# Minibinder variants against a DUF3861 protein

The target was the DUF3861 domain-containing protein from Ferrovibrio.

Target sequence: MRGHRYRVTVEHLGTPRDGMEKQPELVFEAVNHDEIISIVQRIRASGHYADDEAAAIGIGLKLFSEAMLKRKDDPLFQALRPAFSSFIGGLKARNRGEGSSAAGTAGAA

Starting minibinder: SYPGDPVYGDAEIREIAAALNRLMIEIARNPDGNDAAAARRAVARRFGGMSDQQVDNLAFFYHMNFDPEVVLPALDVRALLD

Predicted structure:
């Protein structure tokens, strides 16, 4: 599959309790048909989320959806498609300012 | 792909990819373009010989993409249909 290539790094910065051991850094590569960083910026600009929340939503969403495409014949992943598609539709609408965001209203006016 | 699904040659895959890419831009420009069920119906209507699973795969791919100008190469279309 061709697309945008990323290196993803997860650093375990803290634990909920003293004495718990941190995990080693996790690094992997991923390919996506969309350019993910610009999507995060659009989600941030919608005004519905804190900046880190928007990044987590966008990155998690795009990495998982790419896996869903790769697993197109796996019933476990197929079962999520209707709800996932509905969520994506709502997210895109928020990014365009549909359904109430002040940022979207300002853009349209 | 599932037993009984249509099998497409290279020329057919290229034609399907071109038509799908044009259709996805049209869907994205429609006020209801964010409606996943409407997108699926449009794909099913345009490609009447495909199985339900093949239609679902194509529709899911295009609905998941945020850039309406994303061009799906013929090789990736084959992967979604196989």
């Amino acid at each position: 599959m061709r697309g945008h290539r990323y290196r993803v790094t997860v650093e375990h910065l803290g634990t909920p309790r003293d004495g718990m051991e941190k995990q080693p850094e996790l690094v992997f590569e991923a390919v996506n048909h969309d350019e993910i960083i610009s999507i995060v910026q659009r989600i941030r600009a919608s005004g519905h989320y804190a900046d880190d929340e928007a990044a987590a939503i966008g990155i998690g969403l795009k990495l998982f959806s790419e896996a869903m495409l790769k697993r197109k014949d796996d019933p476990l992943f197929q079962a999520l498609r209707p709800a996932f598609s509905s969520f994506i539709g709502g997210l895109k609408a928020r990014n365009r300012g549909e359904g109430s965001s002040a940022a979207g209203t300002a853009g349209a006016a | 792909s599932y037993p009984g699904d249509p099998v497409y040659g290279d020329a057919e895959i290229r034609e399907i990819a071109a038509a799908l890419n044009r259709l996805m831009i049209e869907i994205a420009r429609n006020p209801d373009g964010n409606d996943a069920a409407a997108a699926r119906r449009a794909v099913a209507r345009r490609f009447g010989g495909m199985s339900d699973q093949q239609v679902d795969n194509l529709a899911f791919f295009y609905h998941m993409n945020f850039d309406p100008e994303v061009v799906l190469p013929a090789l990736d279309v084959r992967a979604l249909l196989d």

All structures and binding effects here were computed rather than measured, and they could be mistaken.

## The loop after helix 3

Grafting S1D and F66Q onto the starting sequence loosened its predicted grip on the target. Binder Ser1 had no lasting contact, but Phe66, in the loop after helix 3, nestled among target Asp34, Ile39, Leu61, Lys62, Ile88, Leu91 and Lys92. A polar glutamine probably suited this largely hydrophobic pocket poorly, although the variant could not be placed reliably and neither change was tested alone.

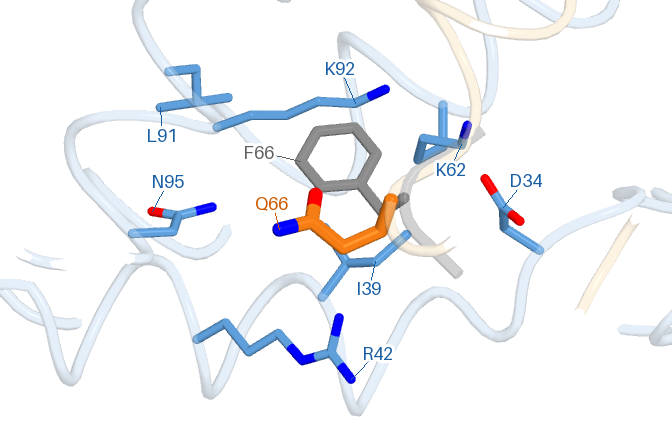
F66Q near target Ile39, Lys62 and Leu91, with the old side chain in gray, the new one in orange and target residues in blue. Here and below, any dashes link polar atoms that lie close in one sampled model; the text goes by what most predictions agree on, which may be fewer bonds.

With V70D, the complex was predicted to form about as readily as before. Binder Val70, farther along the loop, only grazed target His33 and Asp34, and aspartate found no steady partner. Elsewhere, binder His63 lost its hydrogen bond to the backbone of target Ser85, and binder Met64 lost touch with target Ile88, at no evident cost. The parent sequence, meaning the best so far, kept its valine.

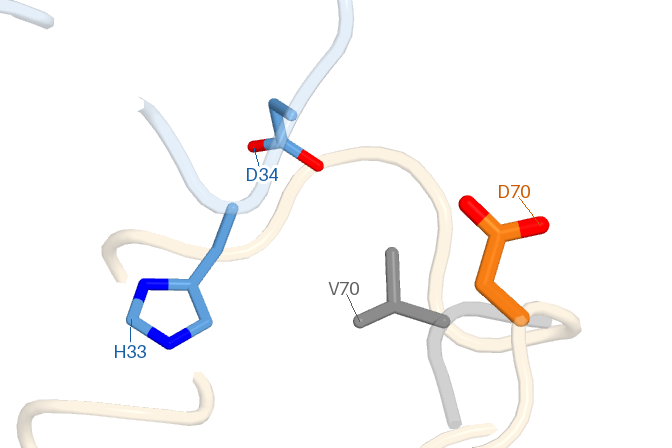
V70D beside target His33 and Asp34.

Predicted affinity after F66D and L80Q was reduced. Binder Leu80, in helix 4, had only brushed target Leu69 and Lys72, so suspicion fell mainly on position 66, where a short, charged side chain would be costly to bury in place of the ring. No dependable model of the complex emerged to check that idea.

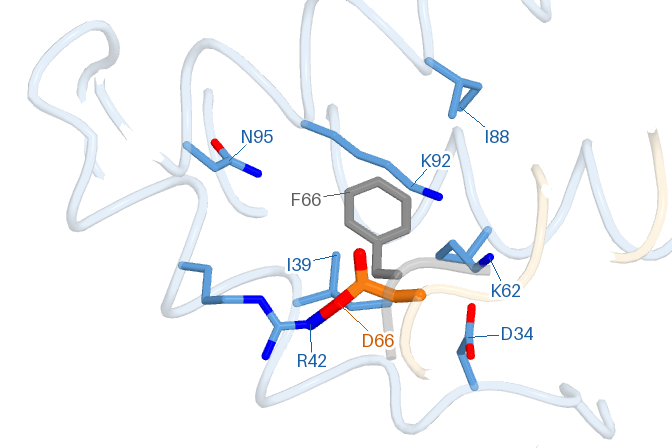
F66D among target Asp34, Ile39, Lys62 and Ile88.

## Helix 3 and the turn at its end

D56P with N57L put the binder in a far lower class of predicted affinity. In helix 3, binder Asp56 had lightly touched target Arg81, while binder Asn57 hydrogen-bonded to that arginine and leaned on target Lys72. Leucine's side chain cannot make such a bond, and proline tends to disrupt a helix from within. Either could have mattered, and the new binding arrangement was uncertain.

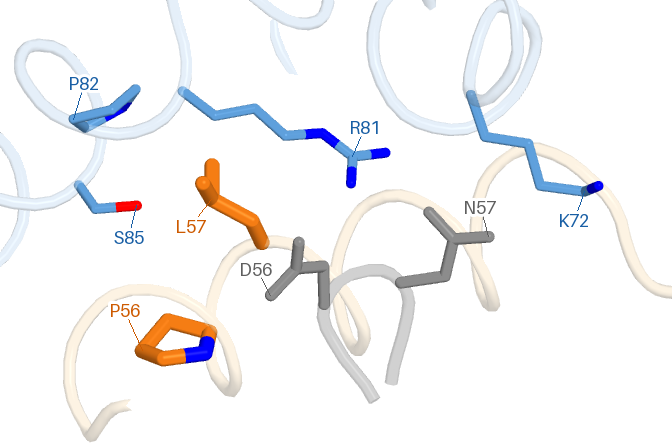
D56P and N57L laid onto the parent's pose, near target Lys72, Arg81 and Pro82.

Carrying M64N, the modelled complex appeared less stable than that of the parent sequence. Binder Met64, at the end of helix 3, had rested against target Ser65, Phe84 and Ile88, with a backbone hydrogen bond to target Lys62. The variant's contacts could not be assigned, but this single change suggested that the patch preferred a nonpolar side chain to a small amide.

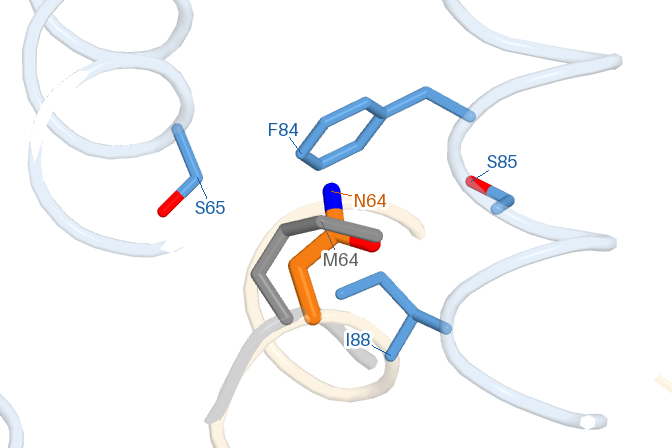
M64N facing target Ser65, Phe84 and Ile88.

Introducing F60I and F66Q greatly weakened the binder's predicted hold. Binder Phe60 had laid its ring against target Met68, Arg81 and Phe84, so this variant removed aromatic contacts from both helix 3 and the loop, and it had no trustworthy placement. The drop exceeded that of the earlier F66Q variant, hinting that the smaller, branched isoleucine was a poor substitute at position 60.

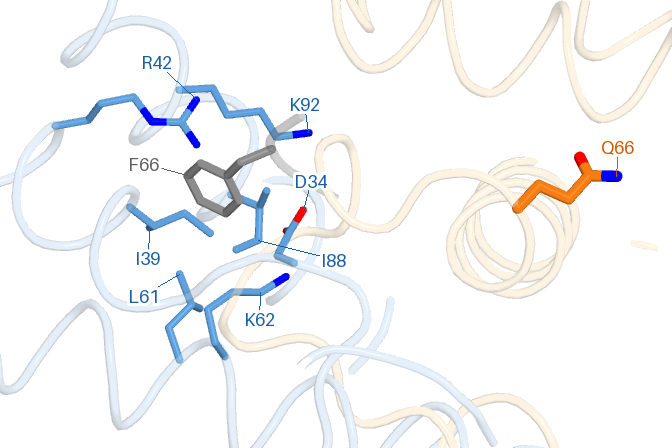
F66Q laid onto the parent's pose, among target Ile39, Leu61 and Ile88.

When the binder underwent N65G, its complex was expected to form less readily. Binder Asn65, the first residue after helix 3, had lain against target Asp34 and made a backbone hydrogen bond to target Lys92. Glycine has no side chain to offer and makes a backbone more flexible, which may have unsettled the turn that presents binder Phe66. The modelled arrangement was too uncertain to confirm this.

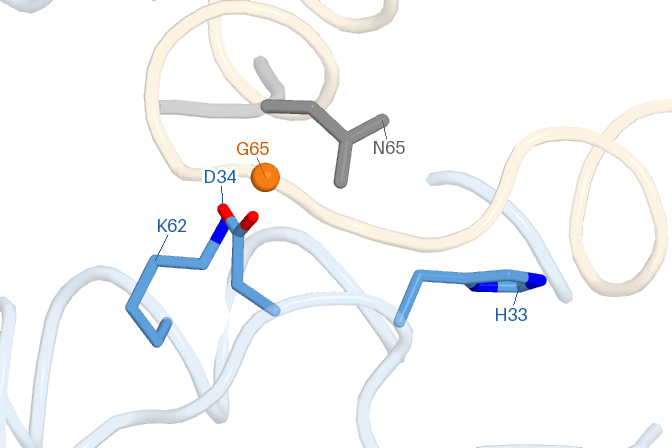
N65G laid onto the parent's pose, beside target His33, Asp34 and Lys62.

Computed affinity fell after F66D and D67R. Both of these binder loop residues had made backbone hydrogen bonds to target Asp34, and their replacements could not be located with confidence. Arginine might in principle attract that aspartate, but any such benefit did not rescue a variant that also swapped the pocket-filling ring for a negative charge.

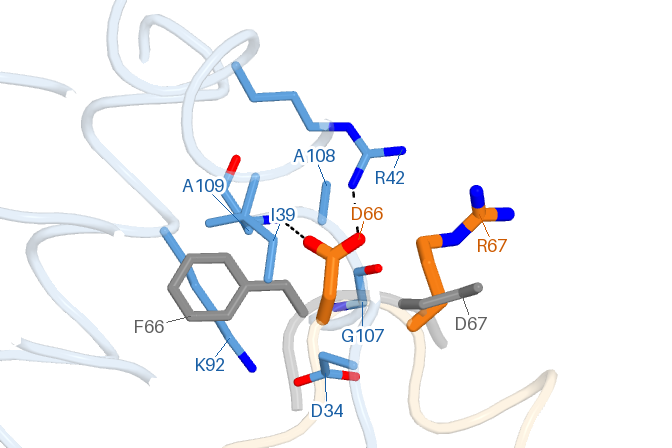
F66D and D67R near target Asp34, Ile39 and Arg42.

H63M moved the binder into a far higher class of predicted affinity. Binder His63, in helix 3, had contacted target Ser85 and Ile88 and hydrogen-bonded to the Ser85 backbone. Methionine gave up that bond and the Ile88 contact, but stayed against Ser85 and kept a backbone hydrogen bond to target Lys92. Next door, binder Met64 shifted from target Phe84 and Ile88 toward Glu66 and Leu69.

A flexible, nonpolar side chain may have been easier to bury here than histidine, though the contacts alone did not explain so large a gain. H63M became part of the parent sequence.

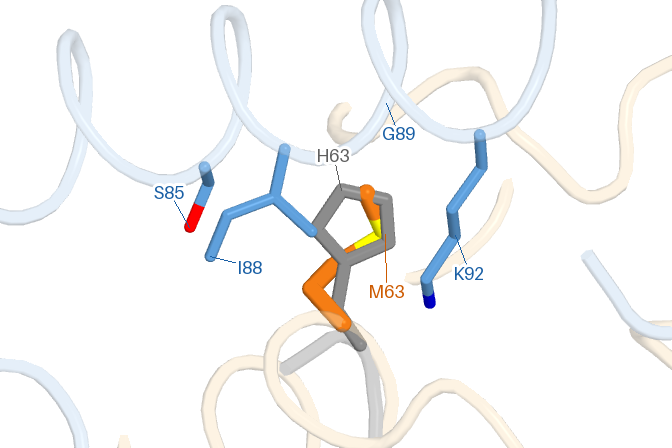
H63M beside target Ser85, Ile88, Gly89 and Lys92.

## The central contacts and their flanking helices

With A36L and F66I, the complex appeared far less stable in prediction than that of the new parent. Binder Ala36, in helix 2, sat against target Ser85, where leucine may have been too bulky. Isoleucine kept position 66 hydrophobic but lacked the reach and flat face of phenylalanine. With no reliable structure for the variant, these explanations could not be separated.

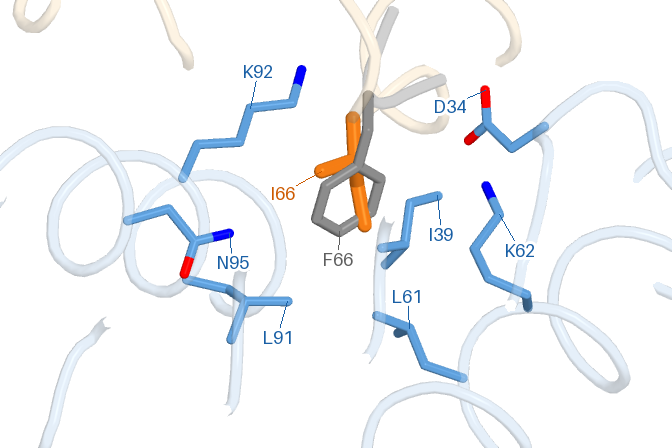
F66I among target Ile39, Leu61, Lys62 and Leu91.

Adding A28Y and N57S to the parent sequence sharply loosened its predicted grip. Binder position 28, in helix 1, merely traded a glancing contact with target Ala106 for one with Lys92. Serine at binder position 57 scarcely reached target Lys72 and Arg81, losing the hydrogen bond that asparagine had made to the latter, and binder Tyr2 lost its bond to target Gln78. The shortened side chain at 57 was a plausible cause, though the new tyrosine could not be excluded.

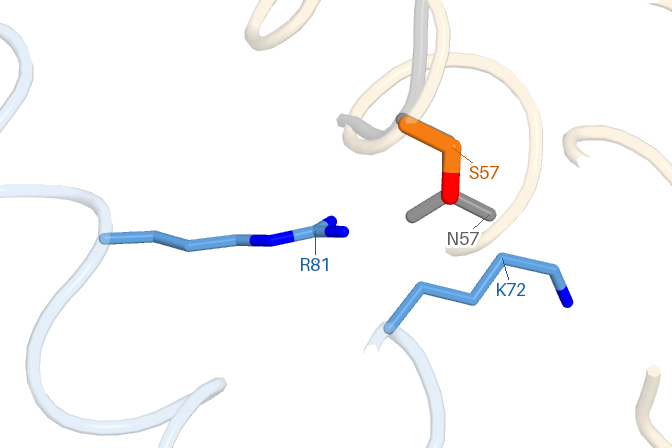
N57S near target Lys72 and Arg81.

Given A28M and F60W, the binder was predicted to form its complex much less readily. Binder Met28 gained a backbone hydrogen bond to target Arg96. Binder Trp60 still met target Met68, Leu69 and Arg81, but touched Ser65 instead of Phe84. The larger ring may have fitted this surface badly, and together with F60I it suggested a site sized for phenylalanine, although neither change was isolated.

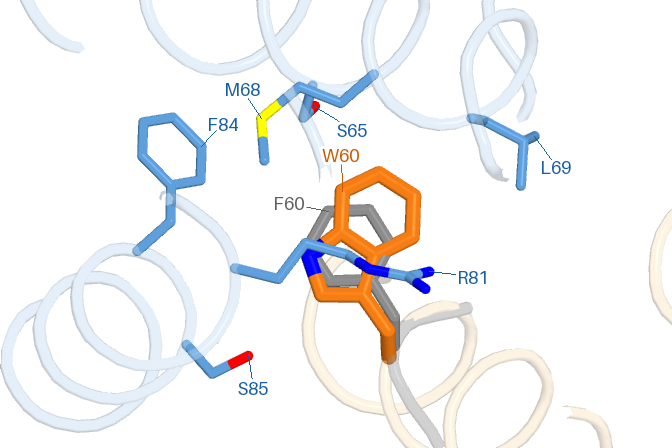
F60W among target Ser65, Met68, Leu69, Arg81 and Phe84.

Predicted affinity after F66P alone was greatly reduced. Proline touched target Asp34, Ile39, Ala108 and Ala109 but no longer reached Leu61, Lys62, Leu91 or Lys92. The backbone hydrogen bond to target Asp34 also vanished, consistent with proline's lack of an amide hydrogen, and binder Asn65 lost its contact with that aspartate. The change probably harmed both the filling of the pocket and the shape of the loop.

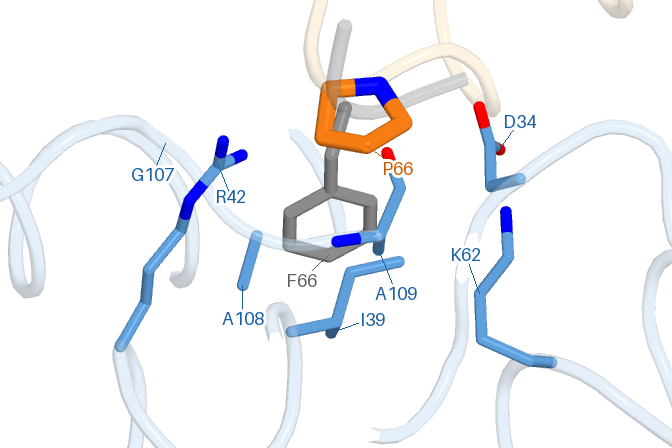
F66P near target Asp34, Ile39, Ala108 and Ala109.

Q53R with M64V raised the binder's predicted affinity class. In helix 3, binder Gln53 had only skimmed the target, whereas arginine formed a salt bridge with target Asp73, despite lying near the like charge of target Lys72. Binder Val64 kept the backbone hydrogen bond to target Lys62 and the contacts with Ser65 and Leu69, and it exchanged target Glu66 for Phe84 and Ile88. That fitted the nonpolar preference suggested by M64N.

Elsewhere, binder Val70 settled against target Asp34, while binder Tyr2 lost its bond to target Gln78 and binder Ala36 eased away from target Ser85. Either change could have driven the gain, and both were carried forward.

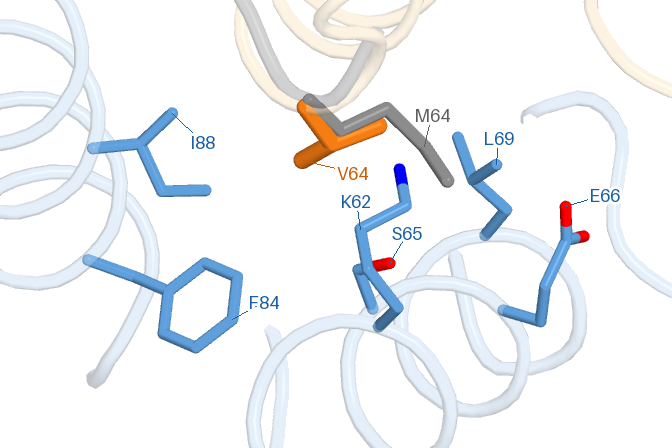
M64V among target Ser65, Leu69, Phe84 and Ile88.

Bearing M63Q and F66L, the modelled complex looked far less stable than that of the updated parent. Binder Gln63 retained methionine's contacts with target Ser85 and Lys92, though with a more polar side chain. Binder Leu66 added a backbone hydrogen bond to target Arg42 and still touched Ile39, Leu91 and Lys92, but fell short of Leu61, Lys62 and Ile88. Binder Val64 also lost target Ile88. An underfilled pocket was a likely cause, and renewed polarity at position 63 may have contributed.

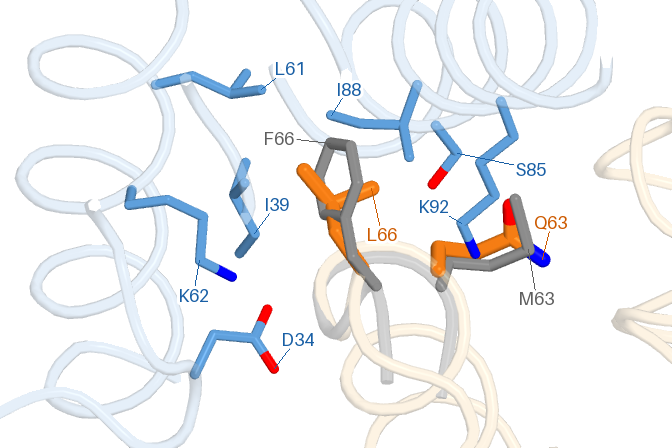
F66L and M63Q near target Ile39, Leu61, Ser85 and Ile88.

## The rim of the interface

Grafting A79D and D82Y onto the parent sequence weakened its predicted hold. Binder Asp79, in helix 4, kept alanine's backbone hydrogen bond to target Lys72 and added a salt bridge with target Arg2. At the binder's C terminus, Tyr82 lost the backbone hydrogen bond that aspartate had made to target Lys72 and only brushed Lys72 and Asp73. Salt bridges exposed to water often contribute little, so this one may not have made up for the loss.

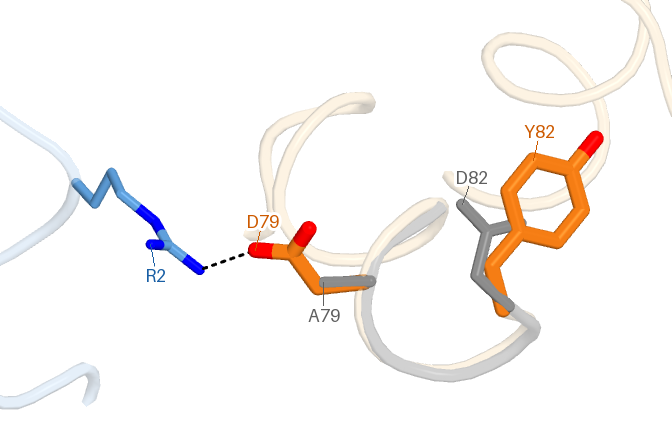
A79D and D82Y shown with target Arg2.

Once the binder underwent A36P and V71P, its complex was predicted to form more readily. Binder Pro36, near the start of helix 2, pressed against target Ser85, which alanine had only grazed in this parent. In the loop, binder Pro71 made no steady contact, where valine had lightly touched target Arg2 and His33.

The surrounding contacts shifted too. Target His33 gained a backbone hydrogen bond from binder Val64 and a contact with binder Asn65, and binder Tyr2 met target Asp73. Binder Asn34, Val64 and Asn65 lost contact with target Lys92, Ile88 and Asp34, respectively. Proline restricts the backbone and may have helped hold a favorable shape, but neither change could be credited alone. Both were kept.

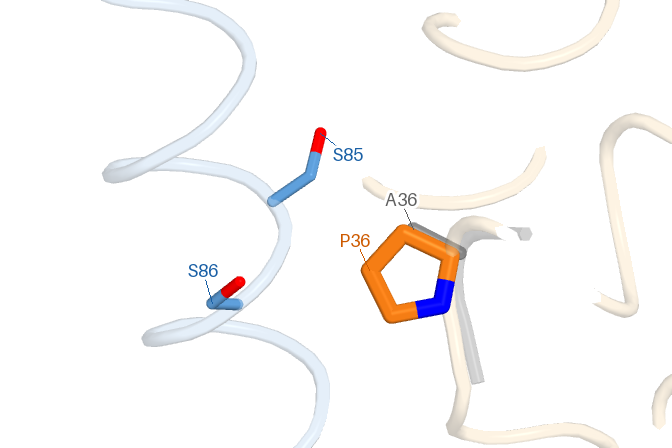
A36P beside target Ser85 and Ser86.

## What this target wants from a binder

That last variant was the best overall. It combined A36P, Q53R, H63M, M64V and V71P, had a confidently modelled interface, and was predicted to bind far better than the start.

Final sequence: SYPGDPVYGDAEIREIAAALNRLMIEIARNPDGNDPAAARRAVARRFGGMSDRQVDNLAFFYMVNFDPEVPLPALDVRALLD

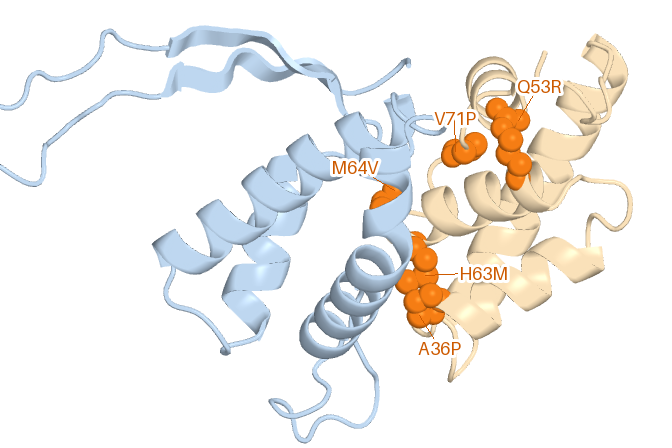
The final complex, with the target in pale blue, the binder in pale orange and side chains that differ from the start as orange spheres.

The predictions favored an interface carried by binder helix 3 and the following loop. They preferred phenylalanine at position 66, reaching into the pocket of target Ile39, Leu61, Lys62, Ile88, Leu91 and Lys92. Every variant with a polar, charged, aliphatic or proline replacement fared worse, though only proline was tested alone. Single changes supported methionine over histidine at 63, a nonpolar side chain at 64 and asparagine over glycine at 65.

Paired changes gave more tentative support to binder Phe60 against target Met68 and Phe84, and to binder Asn57 as a hydrogen-bond partner for target Arg81. In the binder, Val64 was favored together with Arg53, which reached target Asp73, and the prolines at 36 and 71 were likewise favored as a pair.

The predictions argued against resizing the central aromatic rings, putting polar groups on the hydrophobic patches, and placing proline within helix 3 or at position 66. A new hydrogen bond or salt bridge at the rim was not enough to improve predicted binding in the variants that gave up the Phe60 ring or the binder's terminal aspartate.